Researcher: An arginine stands out on a helix of our target, a bacterial quinol monooxygenase, next to a mostly hydrophobic patch that runs to a strand. The binder is a nanobody, numbered sequentially along its chain rather than by an antibody scheme.

The target sequence is: MSDSKLYVIARVIASIDRIEETRELMVSLLEPTRRENGCIRYDLFQNRENPAEFTFIEEWQDQASLDAHLASPHIRDAIAKLPSLFVSGPVITLYDPVS

The starting nanobody is: EVKLVESGGGLVQPGGSLRLSCAASGSVTIALLMGWYRQTPGKQRDLVADITSDGITNYGDSVKGRFTISRDNTKNTVYLQMNSLKPEDTAVYYCYGLFPSRPSYWGQGTQVTVSS

Predicted structure:
Amino acid sequence: MSDSKLYVIARVIASIDRIEETRELMVSLLEPTRRENGCIRYDLFQNRENPAEFTFIEEWQDQASLDAHLASPHIRDAIAKLPSLFVSGPVITLYDPVS
Amino acid sequence: EVKLVESGGGLVQPGGSLRLSCAASGSVTIALLMGWYRQTPGKQRDLVADITSDGITNYGDSVKGRFTISRDNTKNTVYLQMNSLKPEDTAVYYCYGLFPSRPSYWGQGTQVTVSS
């Protein structure tokens, strides 16, 4: 019942003096994440009018796949760097399709 | 609003044990991930241990075999049992919590000092 596909939007806002370092870190997550079991979509966007804002648009096969992702070495490495890079922590929101 | 409240830090002799706890206060859903990082002055925060809502754990290399993380989802609380403590474990320990549809949160930190 609770193992339906998950649609995820994750948003981060970098400190103004850390935008390039943040971009490099976020890009480094793409390849390892796309190789994970259950990763259907993992795409990164930078806000055209606010270059400090990065957004991941994600699709995961089930909750177990998302949990494994959050436990992965590449995500843990990213979390360790958050205090030096971000104004605030990332916001991860799960969505249901409306159609 | 979510707040993370740490407890259990302090001064301990080498070889001793401490148990840290971190409770999410407020009206919250179950955290996707909770865990502990530690920091010494002038350094980046290092992973100590984390645990997902499904119970998947991970540990920093320097603490494997000595520290055990666990969680109680009914209380949105994470625990860190620290055994065989060494002087190099001295640091500020920060709780980290990642909750759906909310910013991730860091606790204020609790000092652990291991000295003879």
């Amino acid at each position: 019942m609770s193992d339906s596909k998950l649609y995820v939007i994750a948003r981060v806002i970098a400190s103004i003096d850390r935008i390039e370092e943040t971009r490099e870190l976020m890009v480094s997550l793409l390849e390892p994440t796309r190789r994970e079991n259950g990763c259907i979509r993992y795409d990164l966007f930078q806000n055209r009018e606010n270059p400090a804002e990065f957004t991941f648009i994600e699709e995961w096969q089930d909750q177990a796949s998302l949990d494994a992702h959050l436990a992965s070495p590449h995500i843990r490495d990213a979390i360790a760097k958050l205090p030096s890079l971000f104004v605030s922590g990332p916001v991860i929101t799960l969505y249901d399709p409306v159609s | 609003e979510v707040k993370l409240v740490e407890s259990g830090g302090g001064l301990v002799q080498p070889g001793g044990s401490l148990r840290l706890s971190c409770a999410a206060s407020g009206s919250v859903t179950i955290a996707l991930l909770m865990g502990w990082y530690r920091q010494t002055p002038g350094k980046q925060r290092d992973l100590v241990a984390d645990i997902t809502s499904d119970g998947i754990t991970n540990y920093g290399d320097s603490v494997k075999g000595r520290f055990t993380i666990s969680r109680d989802n009914t209380k949105n609380t994470v625990y860190l049992q620290m055994n065989s403590l060494k002087p190099e474990d001295t640091a500020v320990y920060y709780c980290y919590g990642l909750f759906p549809s909310r910013p991730s949160y860091w606790g204020q930190g609790t000092q652990v000092t291991v000295s003879s």

How do they meet?

Modeller: That arginine, target Arg76, forms a salt bridge with binder Asp50 in CDR2, a loop that also reaches target Asp67. The framework covers target Ile79, Ala80 and Pro83, while CDR3 runs along target Pro90 to Ile92. All structures and outcomes here are computed, and only experiments could confirm them.

Researcher: Binder Asn58, in CDR2, rests against target Arg76. What happens with glycine in place of Asn58?

Modeller: The candidate outperforms the start in silico and becomes the best design so far. Glycine hardly reaches Arg76, so removing the side chain may leave that arginine more room beside binder Asp50.

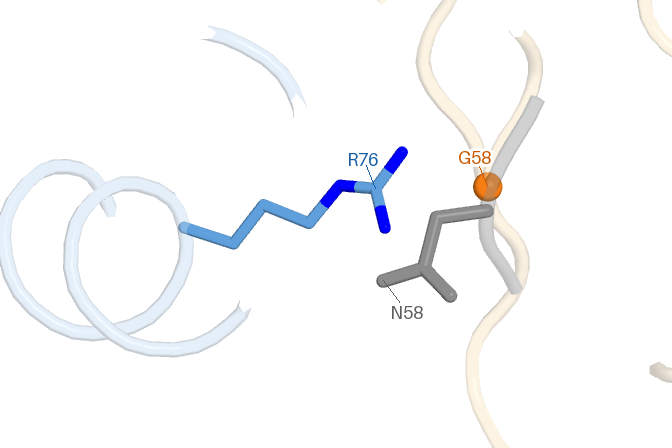
Glycine in place of Asn58 near target Arg76, with the old side chain gray, the new residue orange and the target blue. Here and below, any dashes link polar atoms that lie close in one sampled model; the text goes by what most predictions agree on, which may be fewer bonds.

Researcher: In CDR3, Tyr96 lies against target Ile79 and Leu82, and Pro103 against target Val91. What about arginine in place of Tyr96 with serine in place of Pro103?

Modeller: That is a large predicted loss, and the binder cannot be placed reliably. A charge probably suits that hydrophobic patch poorly, and losing proline may loosen the loop, but their effects can't be separated.

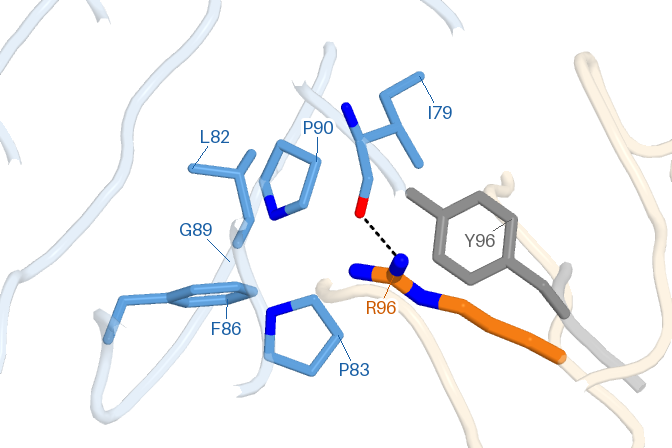
Arginine in place of Tyr96, with target Ile79, Leu82 and Pro83.

Researcher: Ser101 in CDR3 makes a backbone hydrogen bond with target Ile92 and another bond to target Thr93. And glycine in place of Ser101?

Modeller: It is predicted to be harmless, with no clear gain, so serine stays. The backbone bond survives while the Thr93 bond goes, suggesting that the main chain does the useful work here.

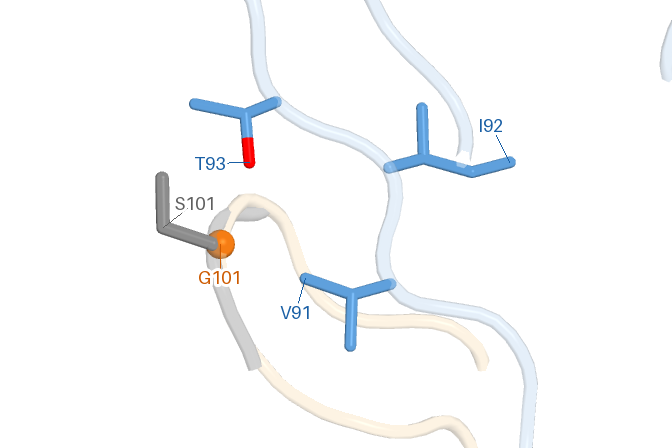
Glycine in place of Ser101, beside target Val91, Ile92 and Thr93.

Researcher: Leu32 in CDR1 touches target Leu70. How does serine in place of Leu32 fare?

Modeller: Predicted affinity is far lower. Serine only grazes Leu70, and a small polar group probably leaves this hydrophobic surface poorly covered.

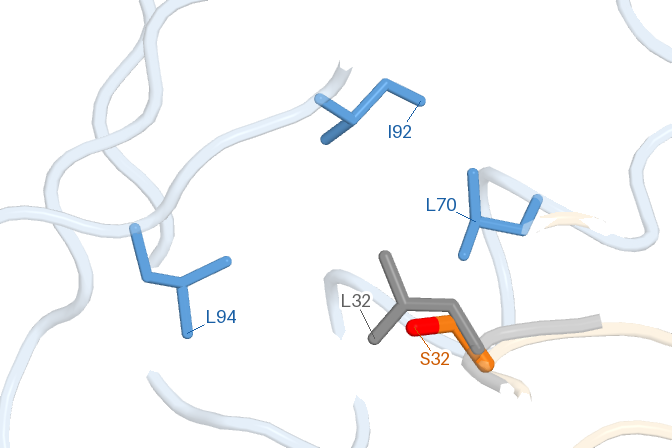
Serine in place of Leu32, facing target Leu70, Ile92 and Leu94.

Researcher: Ser104 in CDR3 sits against target Pro90 and bonds to it backbone to backbone. Suppose we combine isoleucine in place of Ser104 with alanine in place of Ser101, the partner of target Ile92 and Thr93.

Modeller: The pair ranks far lower. Both backbone bonds persist, though the Thr93 bond goes. Ile104 reaches target Leu82 and binder Leu33 meets target Leu70, but binder Tyr96 loses Leu82. Isoleucine may crowd the tyrosine, although neither replacement is isolated.

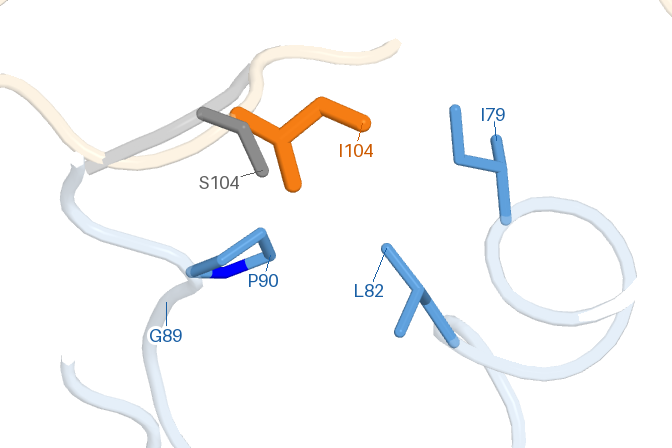
Isoleucine in place of Ser104, among target Ile79, Leu82, Gly89 and Pro90.

Researcher: Arg102 in CDR3 only skims target Pro90 to Ile92. What about glycine in place of Arg102 and glycine in place of Ser104, which lies on target Pro90?

Modeller: Together they are predicted to be very harmful. Gly102 remains peripheral, and Gly104 keeps the backbone bond but loses the packing on Pro90. Two glycines might also make the loop too flexible.

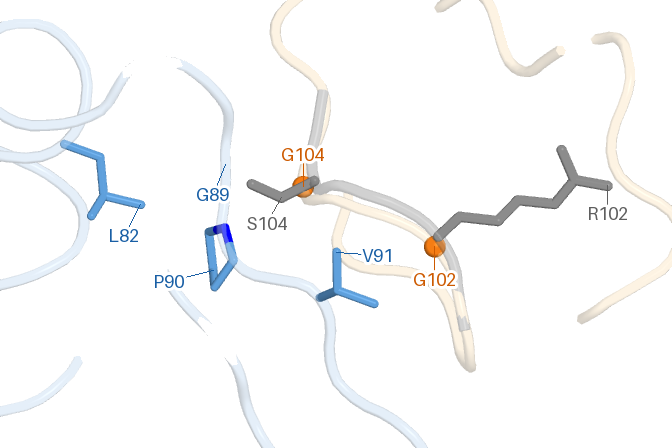
Glycines in place of Arg102 and Ser104, near target Gly89, Pro90 and Val91.

Researcher: Asp50 holds the salt bridge to target Arg76. What does glutamate in place of Asp50 do?

Modeller: The ranking is essentially unchanged, and aspartate stays. Glutamate keeps the bridge and also touches target Ala71, so the charge seems to matter more than the exact length.

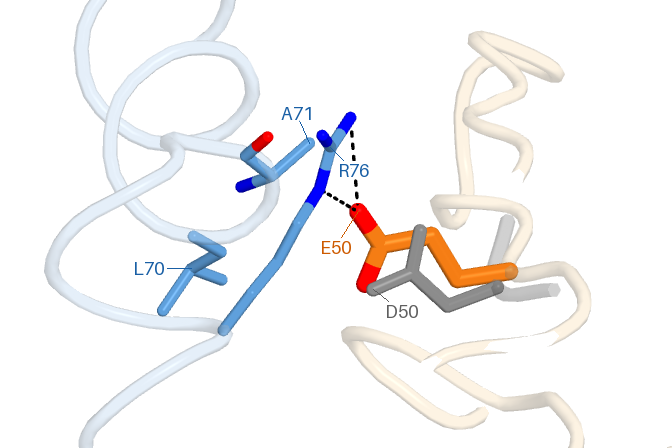
Glutamate in place of Asp50, with target Leu70, Ala71 and Arg76.

Researcher: Take leucine in place of Tyr96, which covers target Ile79 and Leu82, plus serine in place of Pro103, which covers target Val91.

Modeller: This candidate underperforms in silico. Leu96 keeps only Ile79, Ser103 scarcely meets Val91, and binder Leu98 loses target Leu70 and Ile92. Hydrophobic packing appears to loosen across CDR3, through either replacement or both.

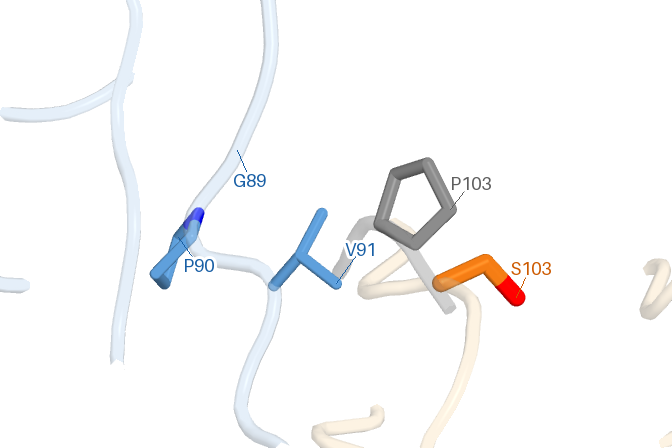
Serine in place of Pro103, near target Gly89, Pro90 and Val91.

Researcher: Gly58 has almost no contact with target Arg76. How about serine in place of Gly58?

Modeller: It is a predicted loss. Serine lies against Arg76 and hydrogen-bonds both to it and to the backbone of target Ala71, so the contacts don't explain the result. As with asparagine, a side chain may constrain the arginine unfavorably.

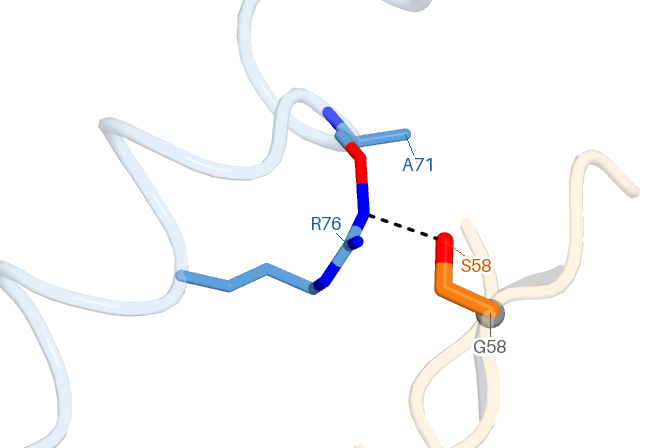
Serine in place of Gly58, with target Ala71 and Arg76.

Researcher: Pro103 rests on target Val91. What comes of methionine in place of Pro103, on its own?

Modeller: It ranks far below the best design so far. Methionine still touches Val91 and adds target Ser88, so lost contact is an unlikely cause. Proline's ring probably holds CDR3 in a shape that fits the strand.

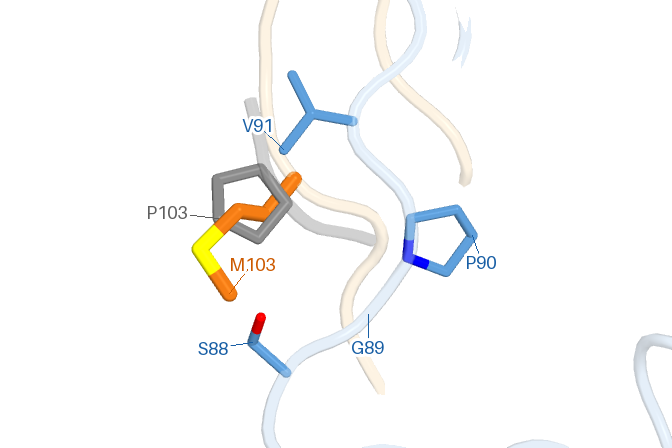
Methionine in place of Pro103, beside target Ser88 to Val91.

Researcher: Consider glutamine in place of Gly58, barely reaching target Arg76, and glutamine in place of Ser101, bonded to target Ile92 and Thr93.

Modeller: The predicted loss is large. Gln101 keeps both bonds and leans on Thr93. Gln58 bonds to Arg76 and the backbone of target Ala71, but binder Asp50 loses its salt bridge. Competition for the arginine is plausible, though Gln101 may contribute too.

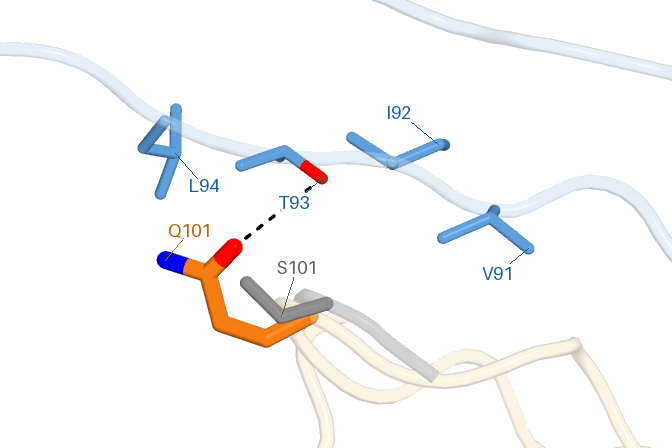
Glutamine in place of Ser101, along target Val91 to Leu94.

Researcher: And lysine in place of Asp50, the charged partner of target Arg76?

Modeller: Predicted affinity is much lower, and no dependable binding arrangement emerges. Lysine would trade the salt bridge for repulsion, which fits the tolerance for glutamate here.

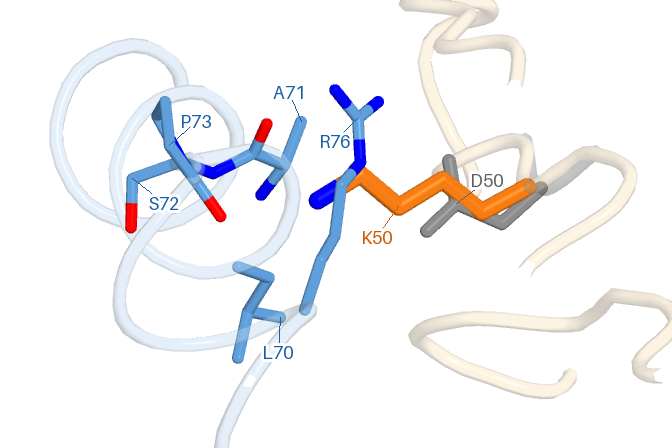
Lysine in place of Asp50, laid onto the earlier design's pose near target Ala71, Pro73 and Arg76.

Researcher: Arg102 brushes target Pro90 to Ile92. What about histidine in place of Arg102?

Modeller: The two rank about level, so arginine remains. Histidine makes equally slight contact, suggesting that this side chain contributes little to the interface.

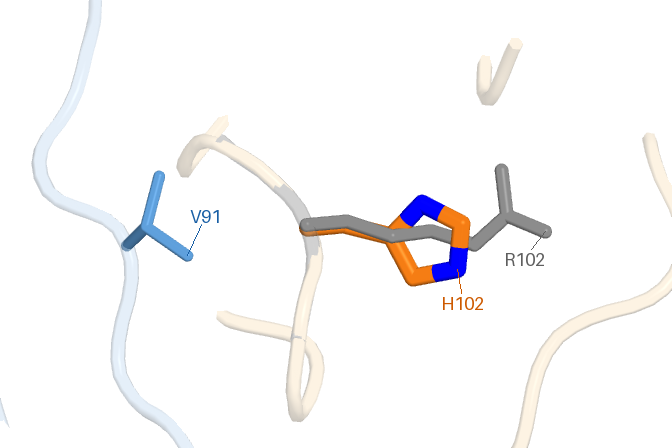
Histidine in place of Arg102, near target Val91.

Researcher: Pro103 and Ser104 lie on target Val91 and Pro90 respectively. How do histidine in place of Pro103 and methionine in place of Ser104 do together?

Modeller: They underperform badly in silico. His103 hardly touches Val91. Met104 keeps the backbone bond and spreads onto target Ile79, Leu82 and Gly89, while binder Tyr96 loses Leu82 and binder Leu98 loses target Leu70. Added bulk may displace existing packing, though losing proline could suffice.

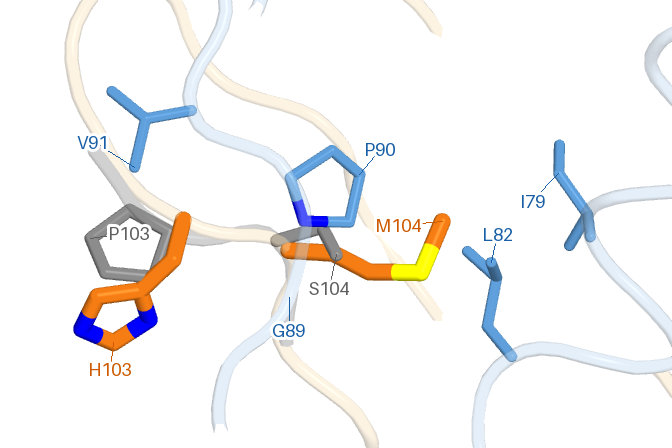
Histidine in place of Pro103 and methionine in place of Ser104, with target Leu82, Pro90 and Val91.

Researcher: What about glutamate in place of Ser101, bonded to target Ile92 and Thr93, with serine in place of the loosely touching Arg102?

Modeller: The combination is predicted to be harmful. Glu101 keeps the backbone bond and rests on Thr93 without bonding to it, while Ser102 stays peripheral. Glycine also gives up that bond at no evident cost, so the contacts offer little explanation.

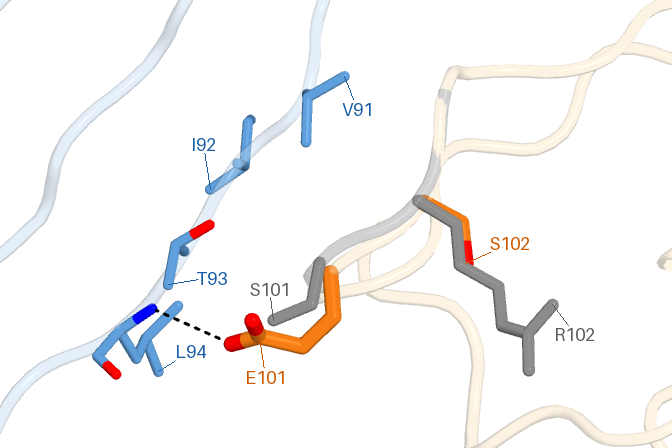
Glutamate in place of Ser101 and serine in place of Arg102, along target Val91 to Leu94.

Researcher: In CDR2, Ser53 just grazes target Asp67, and Thr57 target Arg76. What follows from glycine in place of Ser53 and isoleucine in place of Thr57?

Modeller: A predicted gain, and both carry forward into the best design so far. Neither makes much contact, but the backbone of binder Asp54 now hydrogen-bonds to Asp67. The loop may settle differently, although neither replacement can take sole credit.

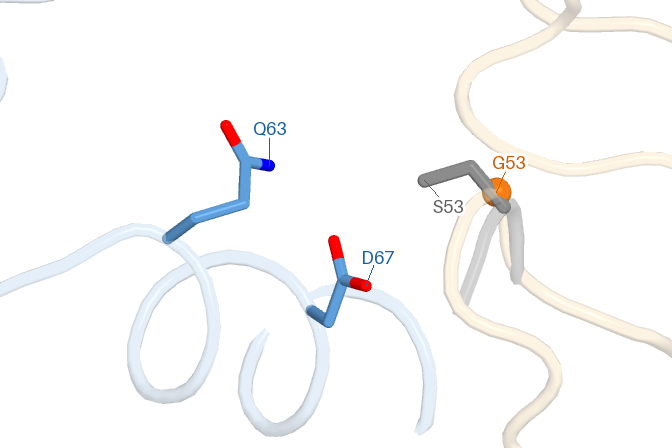
Glycine in place of Ser53, near target Gln63 and Asp67.

Researcher: Besides that backbone bond, Asp54 puts its negative side chain against target Asp67. How does arginine in place of Asp54 compare?

Modeller: It ranks higher and is kept. Arg54 retains the bond and lies along target Gln63, Ala64 and Asp67. Binder Thr52 gains a hydrogen bond to Asp67 and contact with target Ala71, and binder Ile56 reaches target Ala68. No new salt bridge appears, so relieved repulsion and closer packing are the likely reasons.

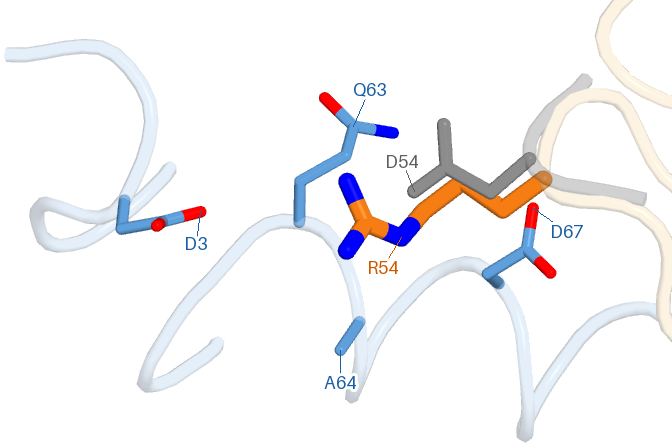
Arginine in place of Asp54, with target Gln63, Ala64 and Asp67.

Researcher: Gly58 still barely meets target Arg76. What about aspartate in place of Gly58?

Modeller: Predicted affinity is lower. Asp58 forms a salt bridge with Arg76, but binder Asp50 loses both its bridge and its packing there. The arginine seems simply to swap partners, and once more glycine fares better than a polar side chain.

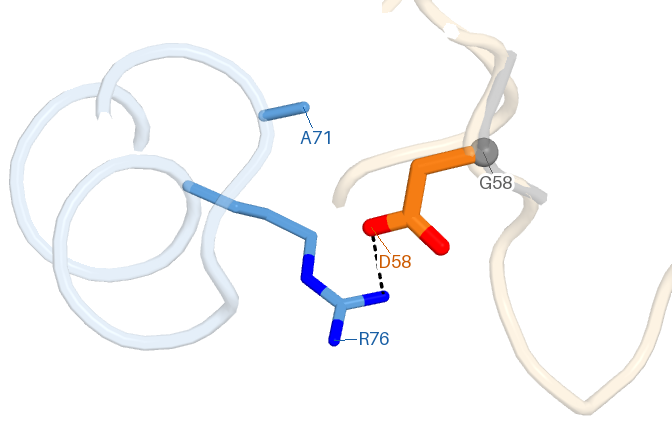
Aspartate in place of Gly58, with target Ala71 and Arg76.

Researcher: Thr52 in CDR2 bonds to target Asp67 and touches target Ala71. And histidine in place of Thr52?

Modeller: That candidate ranks lower, so threonine stays. Histidine bonds to the backbone of target Leu70 and lies against Leu70 and Ala71, but leaves Asp67. Binder Asp50 stops packing against target Arg76, and binder Ile56 loses Ala71. The ring is probably too bulky for this close fit.

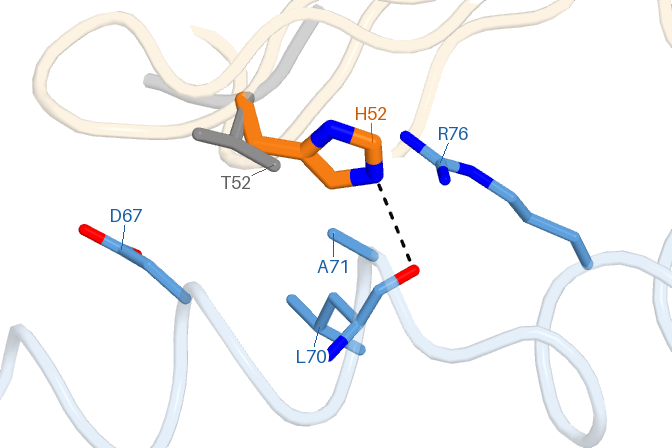
Histidine in place of Thr52, among target Asp67, Leu70, Ala71 and Arg76.

Researcher: Which design is best overall?

Modeller: The one with Gly53, Arg54, Ile57 and Gly58, all in CDR2. It far outperforms the start in silico, and its interface is predicted with confidence.

Its sequence is: EVKLVESGGGLVQPGGSLRLSCAASGSVTIALLMGWYRQTPGKQRDLVADITGRGIIGYGDSVKGRFTISRDNTKNTVYLQMNSLKPEDTAVYYCYGLFPSRPSYWGQGTQVTVSS

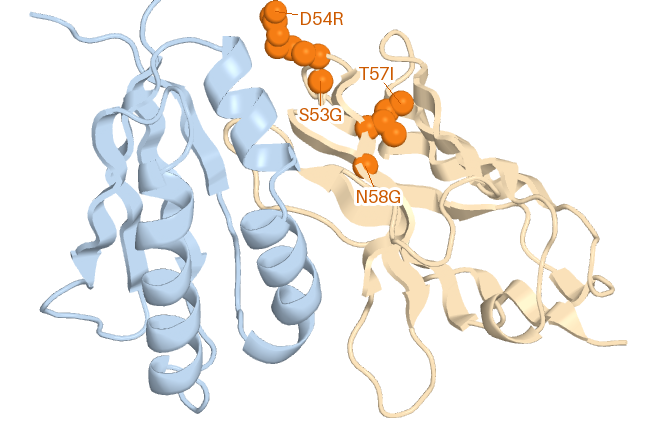
The whole final complex, with the target pale blue, the binder pale orange and side chains that differ from the start as orange spheres.

Researcher: What does this target want from a binder?

Modeller: Opposite target Arg76, the predictions favor an acidic residue at binder position 50, with glycine at 58. Near target Asp67, they favor compact threonine at 52 and arginine over aspartate at 54, with Gly53 and Ile57 supported only as a pair.

The hydrophobic patch appears to need substantial nonpolar cover. In the final model, binder Leu32 meets target Ile92, Leu98 meets target Leu70 and Ile92, and Tyr96 meets target Ile79 and Leu82. Framework Tyr37, Arg45, Leu47 and Trp106 cover the stretch from target Arg76 to Pro83, though none is varied here.

Along the strand, the predictions favor backbone bonds from binder positions 101 and 104, with proline at 103. Positions 101 and 102 tolerate some change, while serine looks safest at 104, where replacements come only in pairs. They argue against a positive charge at 50, polar side chains at 58, a small polar residue at 32, bulk at 52, and new contacts that displace existing ones.